Substitutions in a minibinder against ribonuclease P protein component 2

Target, ribonuclease P protein component 2 from Euryarchaeota: MKNLPSSLRERKRYVAFEVLSAEKISRSELINEILASASSLLGDVGANLCNLWVLNFDGKRGVLRCAHDRVSMVRAALATINRVQGVRVGIHVLGTSGTVKKITETFMIQVDHTP

Starting binder: GPNEEAQEEFMEDGIEEATARYEELKKSDDIEKHEELLRWMKNLIIMYKRIIKDTKGPKAKKRFKKLLKRLEKLYKKARKLWLIKKEEARLRNQ

Modelled complex:
Amino acid sequence: MKNLPSSLRERKRYVAFEVLSAEKISRSELINEILASASSLLGDVGANLCNLWVLNFDGKRGVLRCAHDRVSMVRAALATINRVQGVRVGIHVLGTSGTVKKITETFMIQVDHTP
Amino acid sequence: GPNEEAQEEFMEDGIEEATARYEELKKSDDIEKHEELLRWMKNLIIMYKRIIKDTKGPKAKKRFKKLLKRLEKLYKKARKLWLIKKEEARLRNQ
């Protein structure tokens, strides 16, 4: 798909999440587990309909994008994950939003109090 | 790839939203709102840098770096505006 102005793109939702784990989790293995969970829960067709993309993951918190009407299914897929690479994890949804501003504000840690 | 396309759209949308808010705040004397925009844009810059760091494709990485530069340029403009608004507020309180 060629890049379109944001007003013409598919409707989407962002989901901010946090991974609770005693050990650091690889970004690539987390992505694999999220996609595997979605397929296991929803079937391959259902998982594809979620249009699920992990956009960012810093080792603890991340943002994914999905189809605007699939948020509940994505939340369910995340909730069923309890291991990544054999490491016990919990994945908690911090918030959902249709805008970049709102989703990135959801986990703004005080990085710099003054500009 | 399709993941990189989704990341690029996210980055483009972030710049668009930041630009719209910046233009809105040109007419505002509310210092807190200017500071909020700057904090949010700093967080967004950190996220863009992480996306770039994790990107392996050289063509996508180059495109993402251009987007980061656009956001950083906007941040500098927003910071300059904030300093002007702060000085104007200080003078009104003398």

All structures and binding effects described here are computed, and none is measured.

1. In silico, Asn3Leu, Glu9Asp, Trp40Phe and Glu72Lys together should leave affinity about unchanged. In the binder's first helix, Leu3 still rests on target Trp53, and Asp9 keeps the salt bridge to target Arg65. In the second helix, Phe40 stays against target Lys101 but, lacking the indole NH, gives up a hydrogen bond to target Thr104, which therefore seems dispensable. Binder position 72 is off the interface. The starting design remains the current lead.

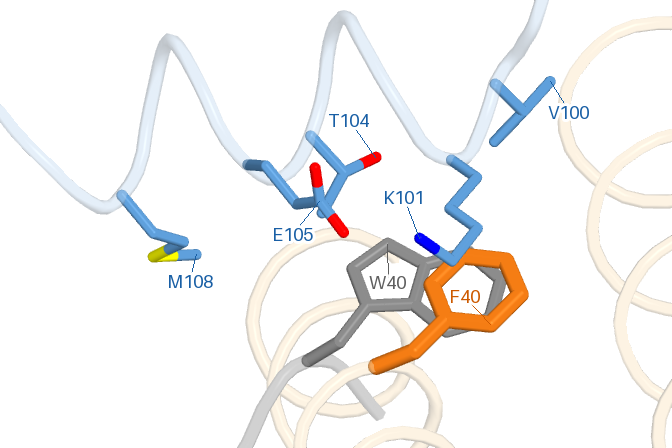
Trp40Phe near target Lys101 and Thr104, with the old side chain gray, the new one orange and target residues blue. Each close-up shows one of several predicted models, with close polar atoms joined by dashes; the text counts only contacts that most of the models share.

2. Glu9Lys, Lys42Arg and Arg79Phe, when placed in the current lead, shift predicted binding very unfavorably. Binder Glu9 lies against target Arg9 and pairs with target Arg65, whereas Lys9 holds neither. The binder moves, and its Asp13 loses its salt bridges to target Arg9 and Lys12. Positions 42 and 79 only graze the target beforehand, so repulsion between the new lysine and this basic patch is the likeliest cause.

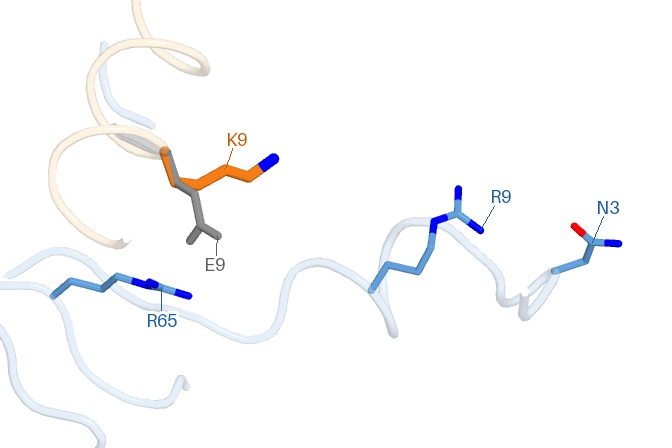
Glu9Lys with target Arg9 and Arg65.

3. Asn3Tyr, Phe10Glu, Asp13Leu and Tyr75Met are predicted to yield a far looser binder. The mutant cannot be placed reliably on the target, so only the old contacts are informative. Binder Phe10 sits among target Tyr14, Leu55 and Val100, and binder Asp13 pairs with target Arg9 and Lys12. Putting a charge in the hydrophobic site while removing one from the basic patch plausibly disrupts both.

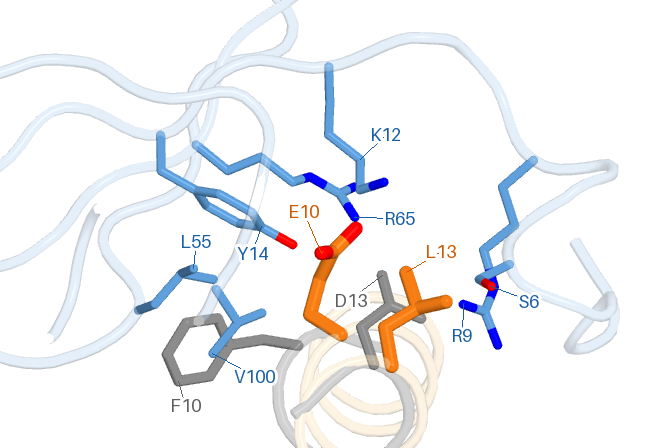
Phe10Glu and Asp13Leu laid onto the earlier design's pose, near target Arg9, Lys12, Tyr14, Leu55 and Val100.

4. Expected effect on affinity of Asp13Gly, Tyr75Phe and Trp82Arg: detrimental. Gly13 merely brushes target Val100 and cannot replace the aspartate's salt bridges to target Arg9 and Lys12. Glycine may also weaken the first helix. The third-helix substitutions remove contact with target Pro115, but mutant 1 loses the Trp82 contact without evident cost, which points toward position 13.

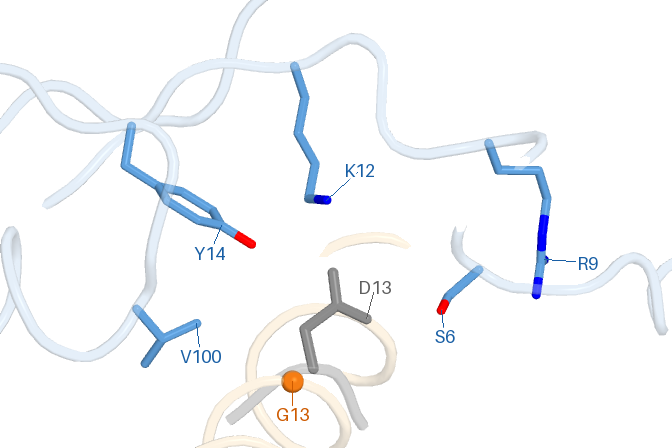
Asp13Gly with target Arg9, Lys12 and Val100.

5. The next mutant carries Arg21Glu, Trp40Phe and Arg50Gln. Predicted verdict: improved binder. Binder Arg21 has no stable partner, whereas Glu21 forms a salt bridge to target Lys101. Phe40 lies against target Val100 and Lys101, while Gln50 retreats from the arginine's contacts with target Asn56 and Asp58. Since Trp40Phe also appears in the neutral mutant 1, the new charge pair is an attractive, though unisolated, explanation. This mutant becomes the current lead.

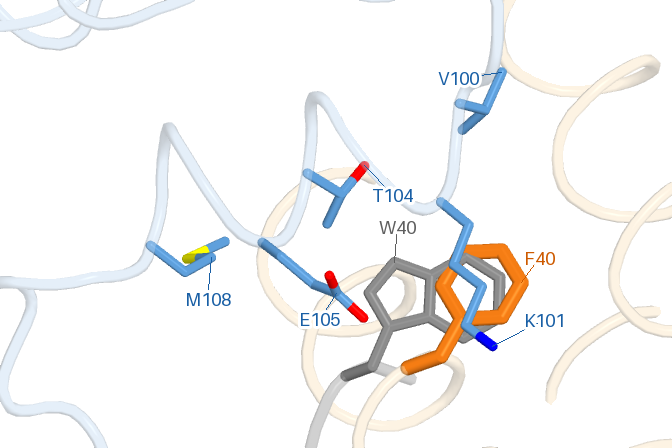
Trp40Phe with target Val100, Lys101 and Thr104.

6. In silico, Asp13Glu, Phe40Val and Leu44Phe should make little difference to affinity. The longer Glu13 preserves the salt bridge to target Lys12, hydrogen-bonds to target Tyr14 and reaches target Val100. Val40 no longer touches that valine, but Phe44 spreads from target Thr104 onto Val100 and Lys101. Binder Glu21 loses its salt bridge, so gains and losses may cancel. The current lead is retained.

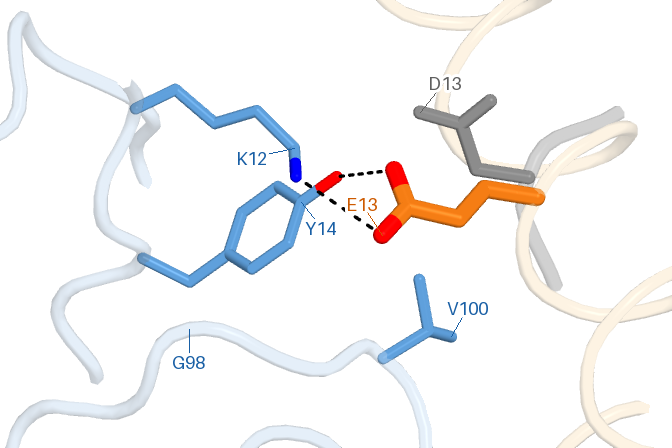
Asp13Glu with target Lys12, Tyr14 and Val100.

7. Introducing Glu9Leu, Glu16Met, Phe40Leu and Gln50Trp shifts modelled binding unfavorably. Leu9 cannot form the salt bridge to target Arg65, and Leu40 keeps target Lys101 but loses Val100. Position 16 has no lasting contact in either form. Trp50 finds target Phe107, while neighboring binder Ile51 leaves target Asn56. The added aromatic contact apparently does not repay these losses.

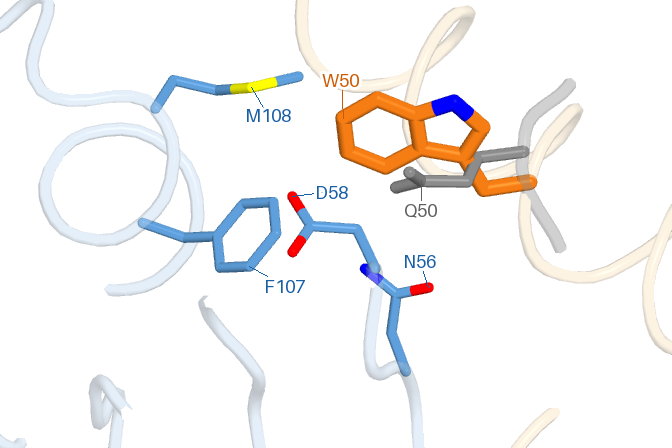
Gln50Trp with target Asn56, Asp58 and Phe107.

8. Applied to the current lead, Glu17Leu, Glu21Asp, Phe40Asp and Asn43Met yield a much looser predicted binder. Binder Glu17 accepts hydrogen bonds from the backbone of target Val100 and Lys101, at the start of a helix, where exposed NH groups suit a carboxylate. Leu17 can only lean on Val100. Asp40 replaces a hydrophobic contact with a negative charge near target Glu105. Either could account for the decline, as Asp21 keeps its salt bridge and Met43 adds contact with target Phe107.

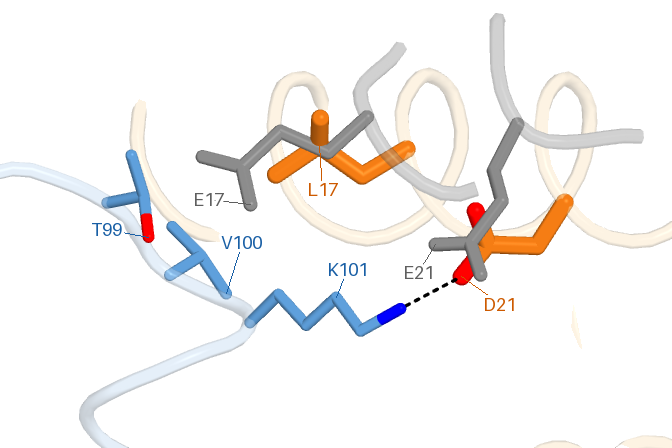
Glu17Leu and Glu21Asp with target Thr99, Val100 and Lys101.

9. Computed effect on affinity of Glu17Trp, Glu21Gln, Phe40Trp and Gln50Tyr: strongly detrimental. Trp17 touches target Lys101 without the glutamate's backbone hydrogen bonds, and neutral Gln21 no longer pairs with that lysine. Binder Glu36 loses its salt bridge there too. Trp40 gains a hydrogen bond to the Lys101 backbone and Tyr50 meets target Asp58, but these seem poor substitutes for the acidic groups around the lysine.

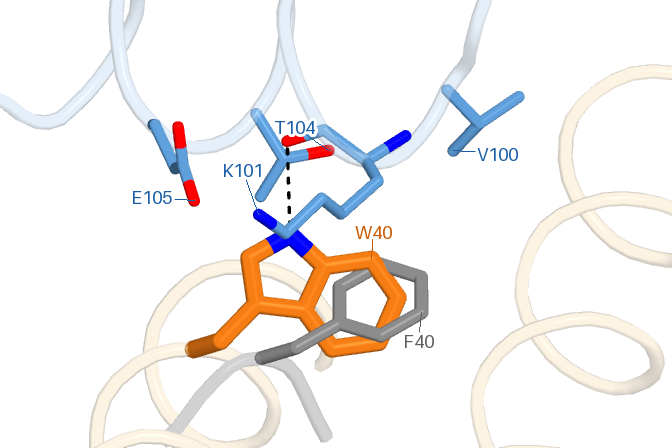
Phe40Trp with target Val100, Lys101, Thr104 and Glu105.

10. This mutant combines Gln7Ser, Phe10Tyr, Glu16Asp and Glu17Leu. Predicted verdict: severely impaired binder. The short Ser7 loses the glutamine's hydrogen bond to the backbone of target Leu55, and Leu17 again forfeits those to target Val100 and Lys101. Tyr10 keeps the phenylalanine's neighbors and adds a hydrogen bond to target Thr104, while Asp16 stays clear of the target. The lost backbone bonds are the most evident explanation, and tyrosine cannot be judged separately.

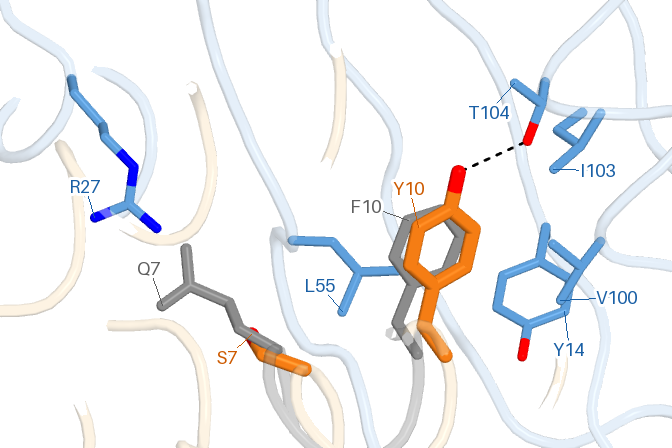
Phe10Tyr and Gln7Ser with target Tyr14, Leu55, Val100 and Thr104.

11. In silico, Gln7His, Asn43Glu and Ile46Ala should lower affinity. His7 retains the hydrogen bond to the target Leu55 backbone and adds one to target Arg27. In the second helix, Glu43 moves from target Met108 to Thr104 and Phe107, Ala46 is too short to reach the methionine, and binder Met47 also leaves it. Uncovering this hydrophobic side chain may be the cost, along with a lost salt bridge between binder Glu36 and target Lys101.

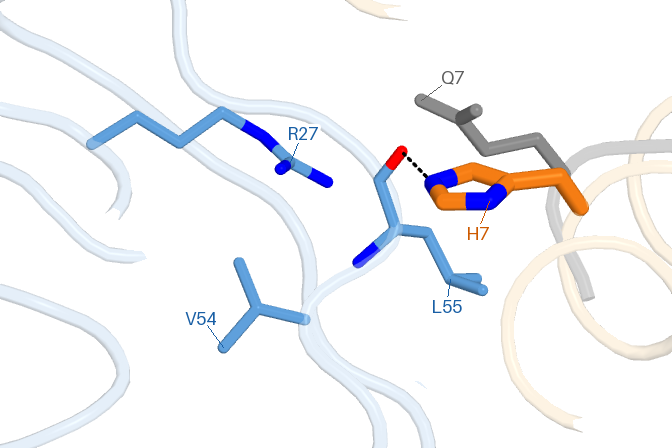
Gln7His with target Arg27, Val54 and Leu55.

12. Gln7Tyr, Gly14Ser and Ile51Val, when placed in the current lead, move predicted binding sharply in the unfavorable direction. Tyr7 hydrogen-bonds to the backbone of target Val54 instead of Leu55, the smaller Val51 leaves target Asn56, and Ser14 loses the glycine's faint contact with target Val100. The binder settles differently, breaking the bonds from its Asp13 to target Lys12 and from its Glu17 to the Val100 backbone. Changes along the target strand may thus displace distant anchors.

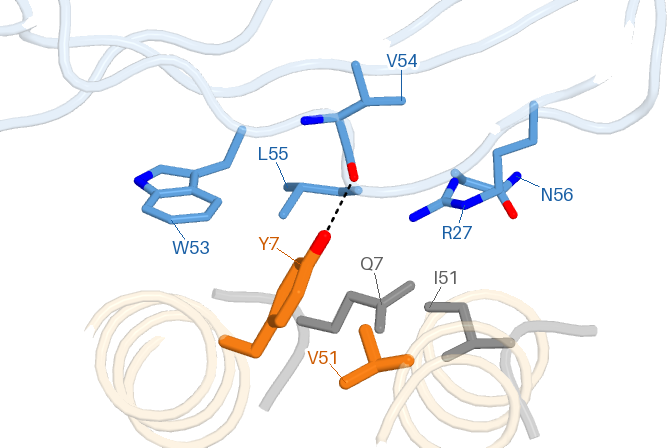
Gln7Tyr and Ile51Val with target Val54, Leu55 and Asn56.

13. Gly1Asn, Asn3Glu, Gly14Ala and Asn93His yield a binder predicted to be roughly equivalent to the current lead. Glu3 turns a hydrogen bond with target Arg27 into a salt bridge and stays on target Trp53. The methyl group of Ala14 reaches target Val100, and positions 1 and 93 remain unengaged. The salt bridge may add little because it lies at the rim, where water competes. These substitutions are not kept.

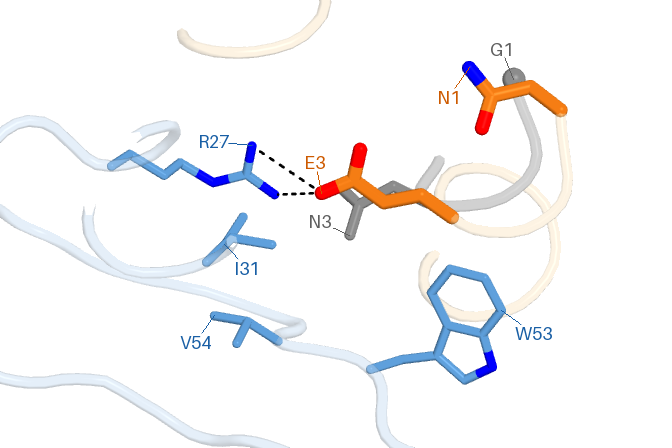
Asn3Glu and Gly1Asn with target Arg27 and Trp53.

14. Predicted effect on affinity of Phe10Leu, Phe40Leu and Ile51Leu: detrimental. Leu10 still touches target Tyr14, Leu55 and Val100, and Leu51 still meets target Asn56. Leu40 slides from target Val100 toward Thr104 and Glu105, and binder Glu36 parts from target Lys101. With so much preserved, the contacts explain the result only partly. Leucine may fill the site at position 10 less completely than an aromatic ring.

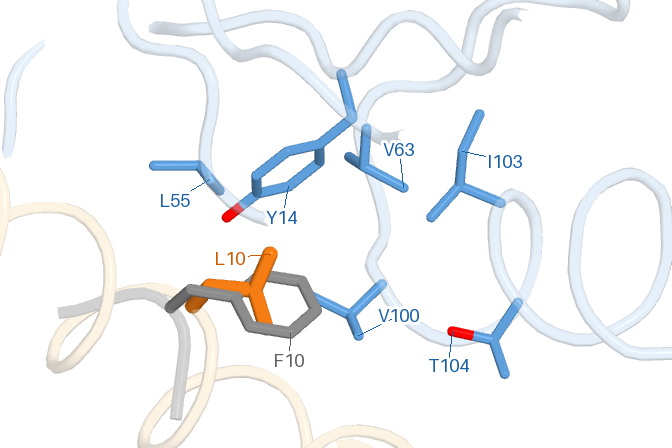
Phe10Leu with target Tyr14, Leu55 and Val100.

15. The substitutions here are Gly1Ser, Pro2Met, Glu36Asp and Leu44Ala. Computed verdict: improved binder. Ser1 remains free, and Met2 takes over the proline's contact with target Trp53. The shorter Asp36 keeps the salt bridge to target Lys101 without the glutamate's close approach to target Glu105. Ala44 gives up target Thr104, while binder Met47 gains target Asn56 and Val63. Reduced repulsion and better seating of Met47 may both contribute. This mutant becomes the current lead.

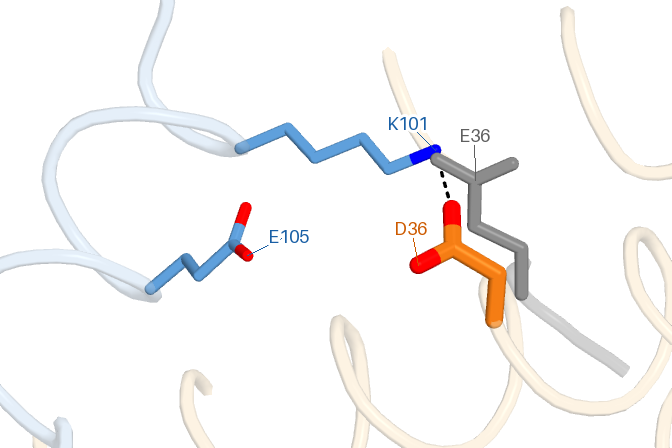
Glu36Asp with target Lys101 and Glu105.

16. In silico, Met2Phe, Phe10Ile, Asp13Met and Ala44Val should lower affinity greatly. Phe2 exchanges target Trp53 for Ile31. Ile10 keeps target Tyr14 and Leu55 but misses Val100 and Ile103, and Met13 trades the salt bridge to target Lys12 for contact with Tyr14. Although Val44 reaches target Val100 and Thr104, binder Met47 loses target Asn56, Val63 and Phe107. A poorly filled hydrophobic center and the missing charge are plausible causes.

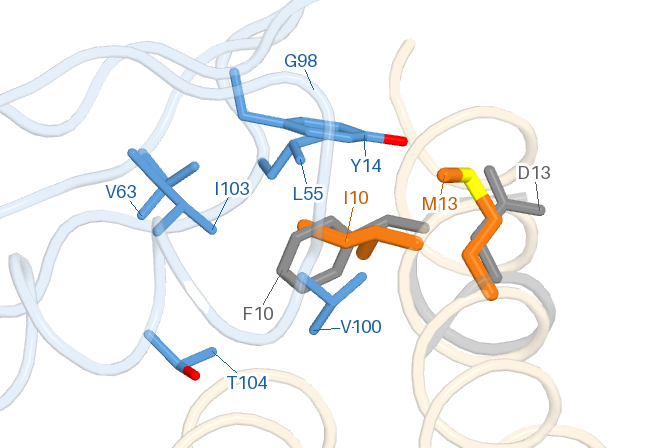
Phe10Ile and Asp13Met with target Tyr14, Leu55, Val100 and Ile103.

17. Placed in the current lead, Glu17Gln, Glu35Arg, Leu38Trp and Ile51Ala shift expected binding very unfavorably. Gln17 hydrogen-bonds to the backbone of target Lys101 but no longer to that of Val100, suggesting that an amide imitates the carboxylate poorly. Ala51 only skims target Leu55 and Asn56, and binder Gln7 and Gln50 lose their respective hydrogen bonds to those residues. Positions 35 and 38 make no stable contact, leaving positions 17 and 51 as the main suspects.

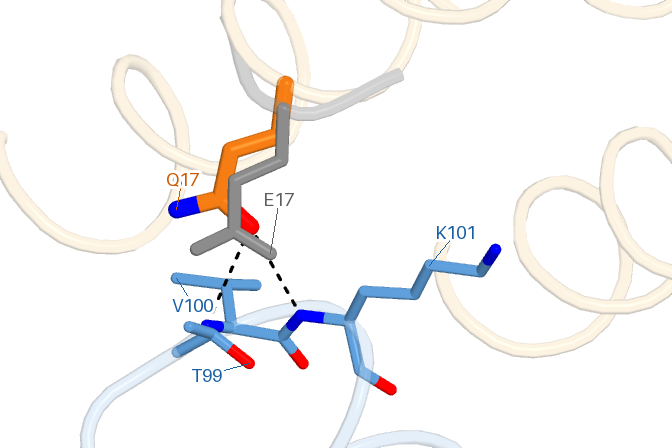
Glu17Gln with target Thr99, Val100 and Lys101.

18. Gly14Ala, Glu21Met, Asp36Ser and Trp82Tyr, applied together, yield a far looser binder in the model. Met21 and Ser36 still reach target Lys101, through nonpolar contact and a hydrogen bond respectively, but their salt bridges are gone. Ala14 touches target Val100, as in the neutral mutant 13, and position 82 is off the interface. The lysine therefore seems to need opposite charge as well as contact.

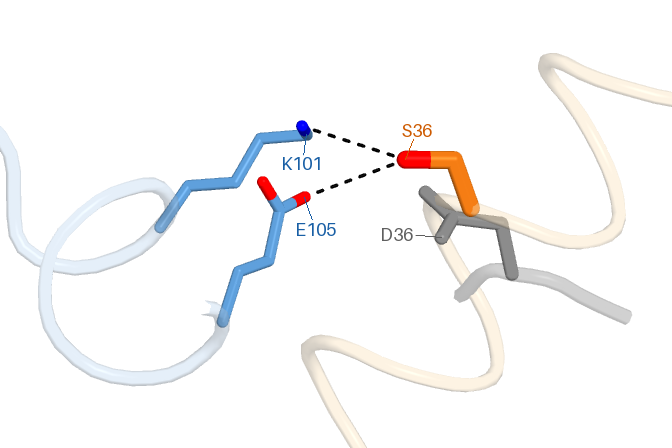
Asp36Ser with target Lys101 and Glu105.

The best design overall is mutant 15, which carries Gly1Ser, Pro2Met, Arg21Glu, Glu36Asp, Trp40Phe, Leu44Ala and Arg50Gln. It has a confidently modelled interface and is predicted to bind far better than the starting design.

Final binder: SMNEEAQEEFMEDGIEEATAEYEELKKSDDIEKHEDLLRFMKNAIIMYKQIIKDTKGPKAKKRFKKLLKRLEKLYKKARKLWLIKKEEARLRNQ

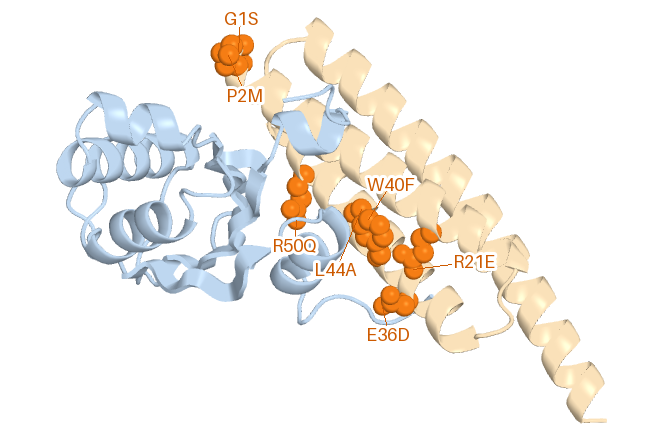
The final complex, with the target pale blue, the binder pale orange and side chains that differ from the start as orange spheres.

The predictions favor a hydrophobic center flanked by acidic side chains, although grouped substitutions make each single preference an inference. At the center, binder Phe10 fills the site formed by target Tyr14, Leu55, Val100 and Ile103. Binder Met47 spans target Asn56, Val63, Thr104 and Phe107, Ile51 adjoins Asn56, and Asn43 and Ile46 cover target Met108. Phenylalanine suits binder position 40, beside target Val100 and Lys101, with valine tolerated alongside Phe44.

Among polar groups, the models favor binder Glu17 against the backbone of target Val100 and Lys101, as every mutant replacing it has a large predicted loss. They also favor Gln7 against the target Leu55 backbone, acids at binder positions 9 and 13 for target Arg65 and Lys12, and acids at 21 and 36 for target Lys101. At 36, the shorter aspartate stays clear of target Glu105.

Changes to avoid, on these predictions, are removing or reversing those charges, placing an acid at binder position 10 or 40, and shrinking Phe10 or Ile51. Extra contacts elsewhere do not appear to compensate for losing these anchors.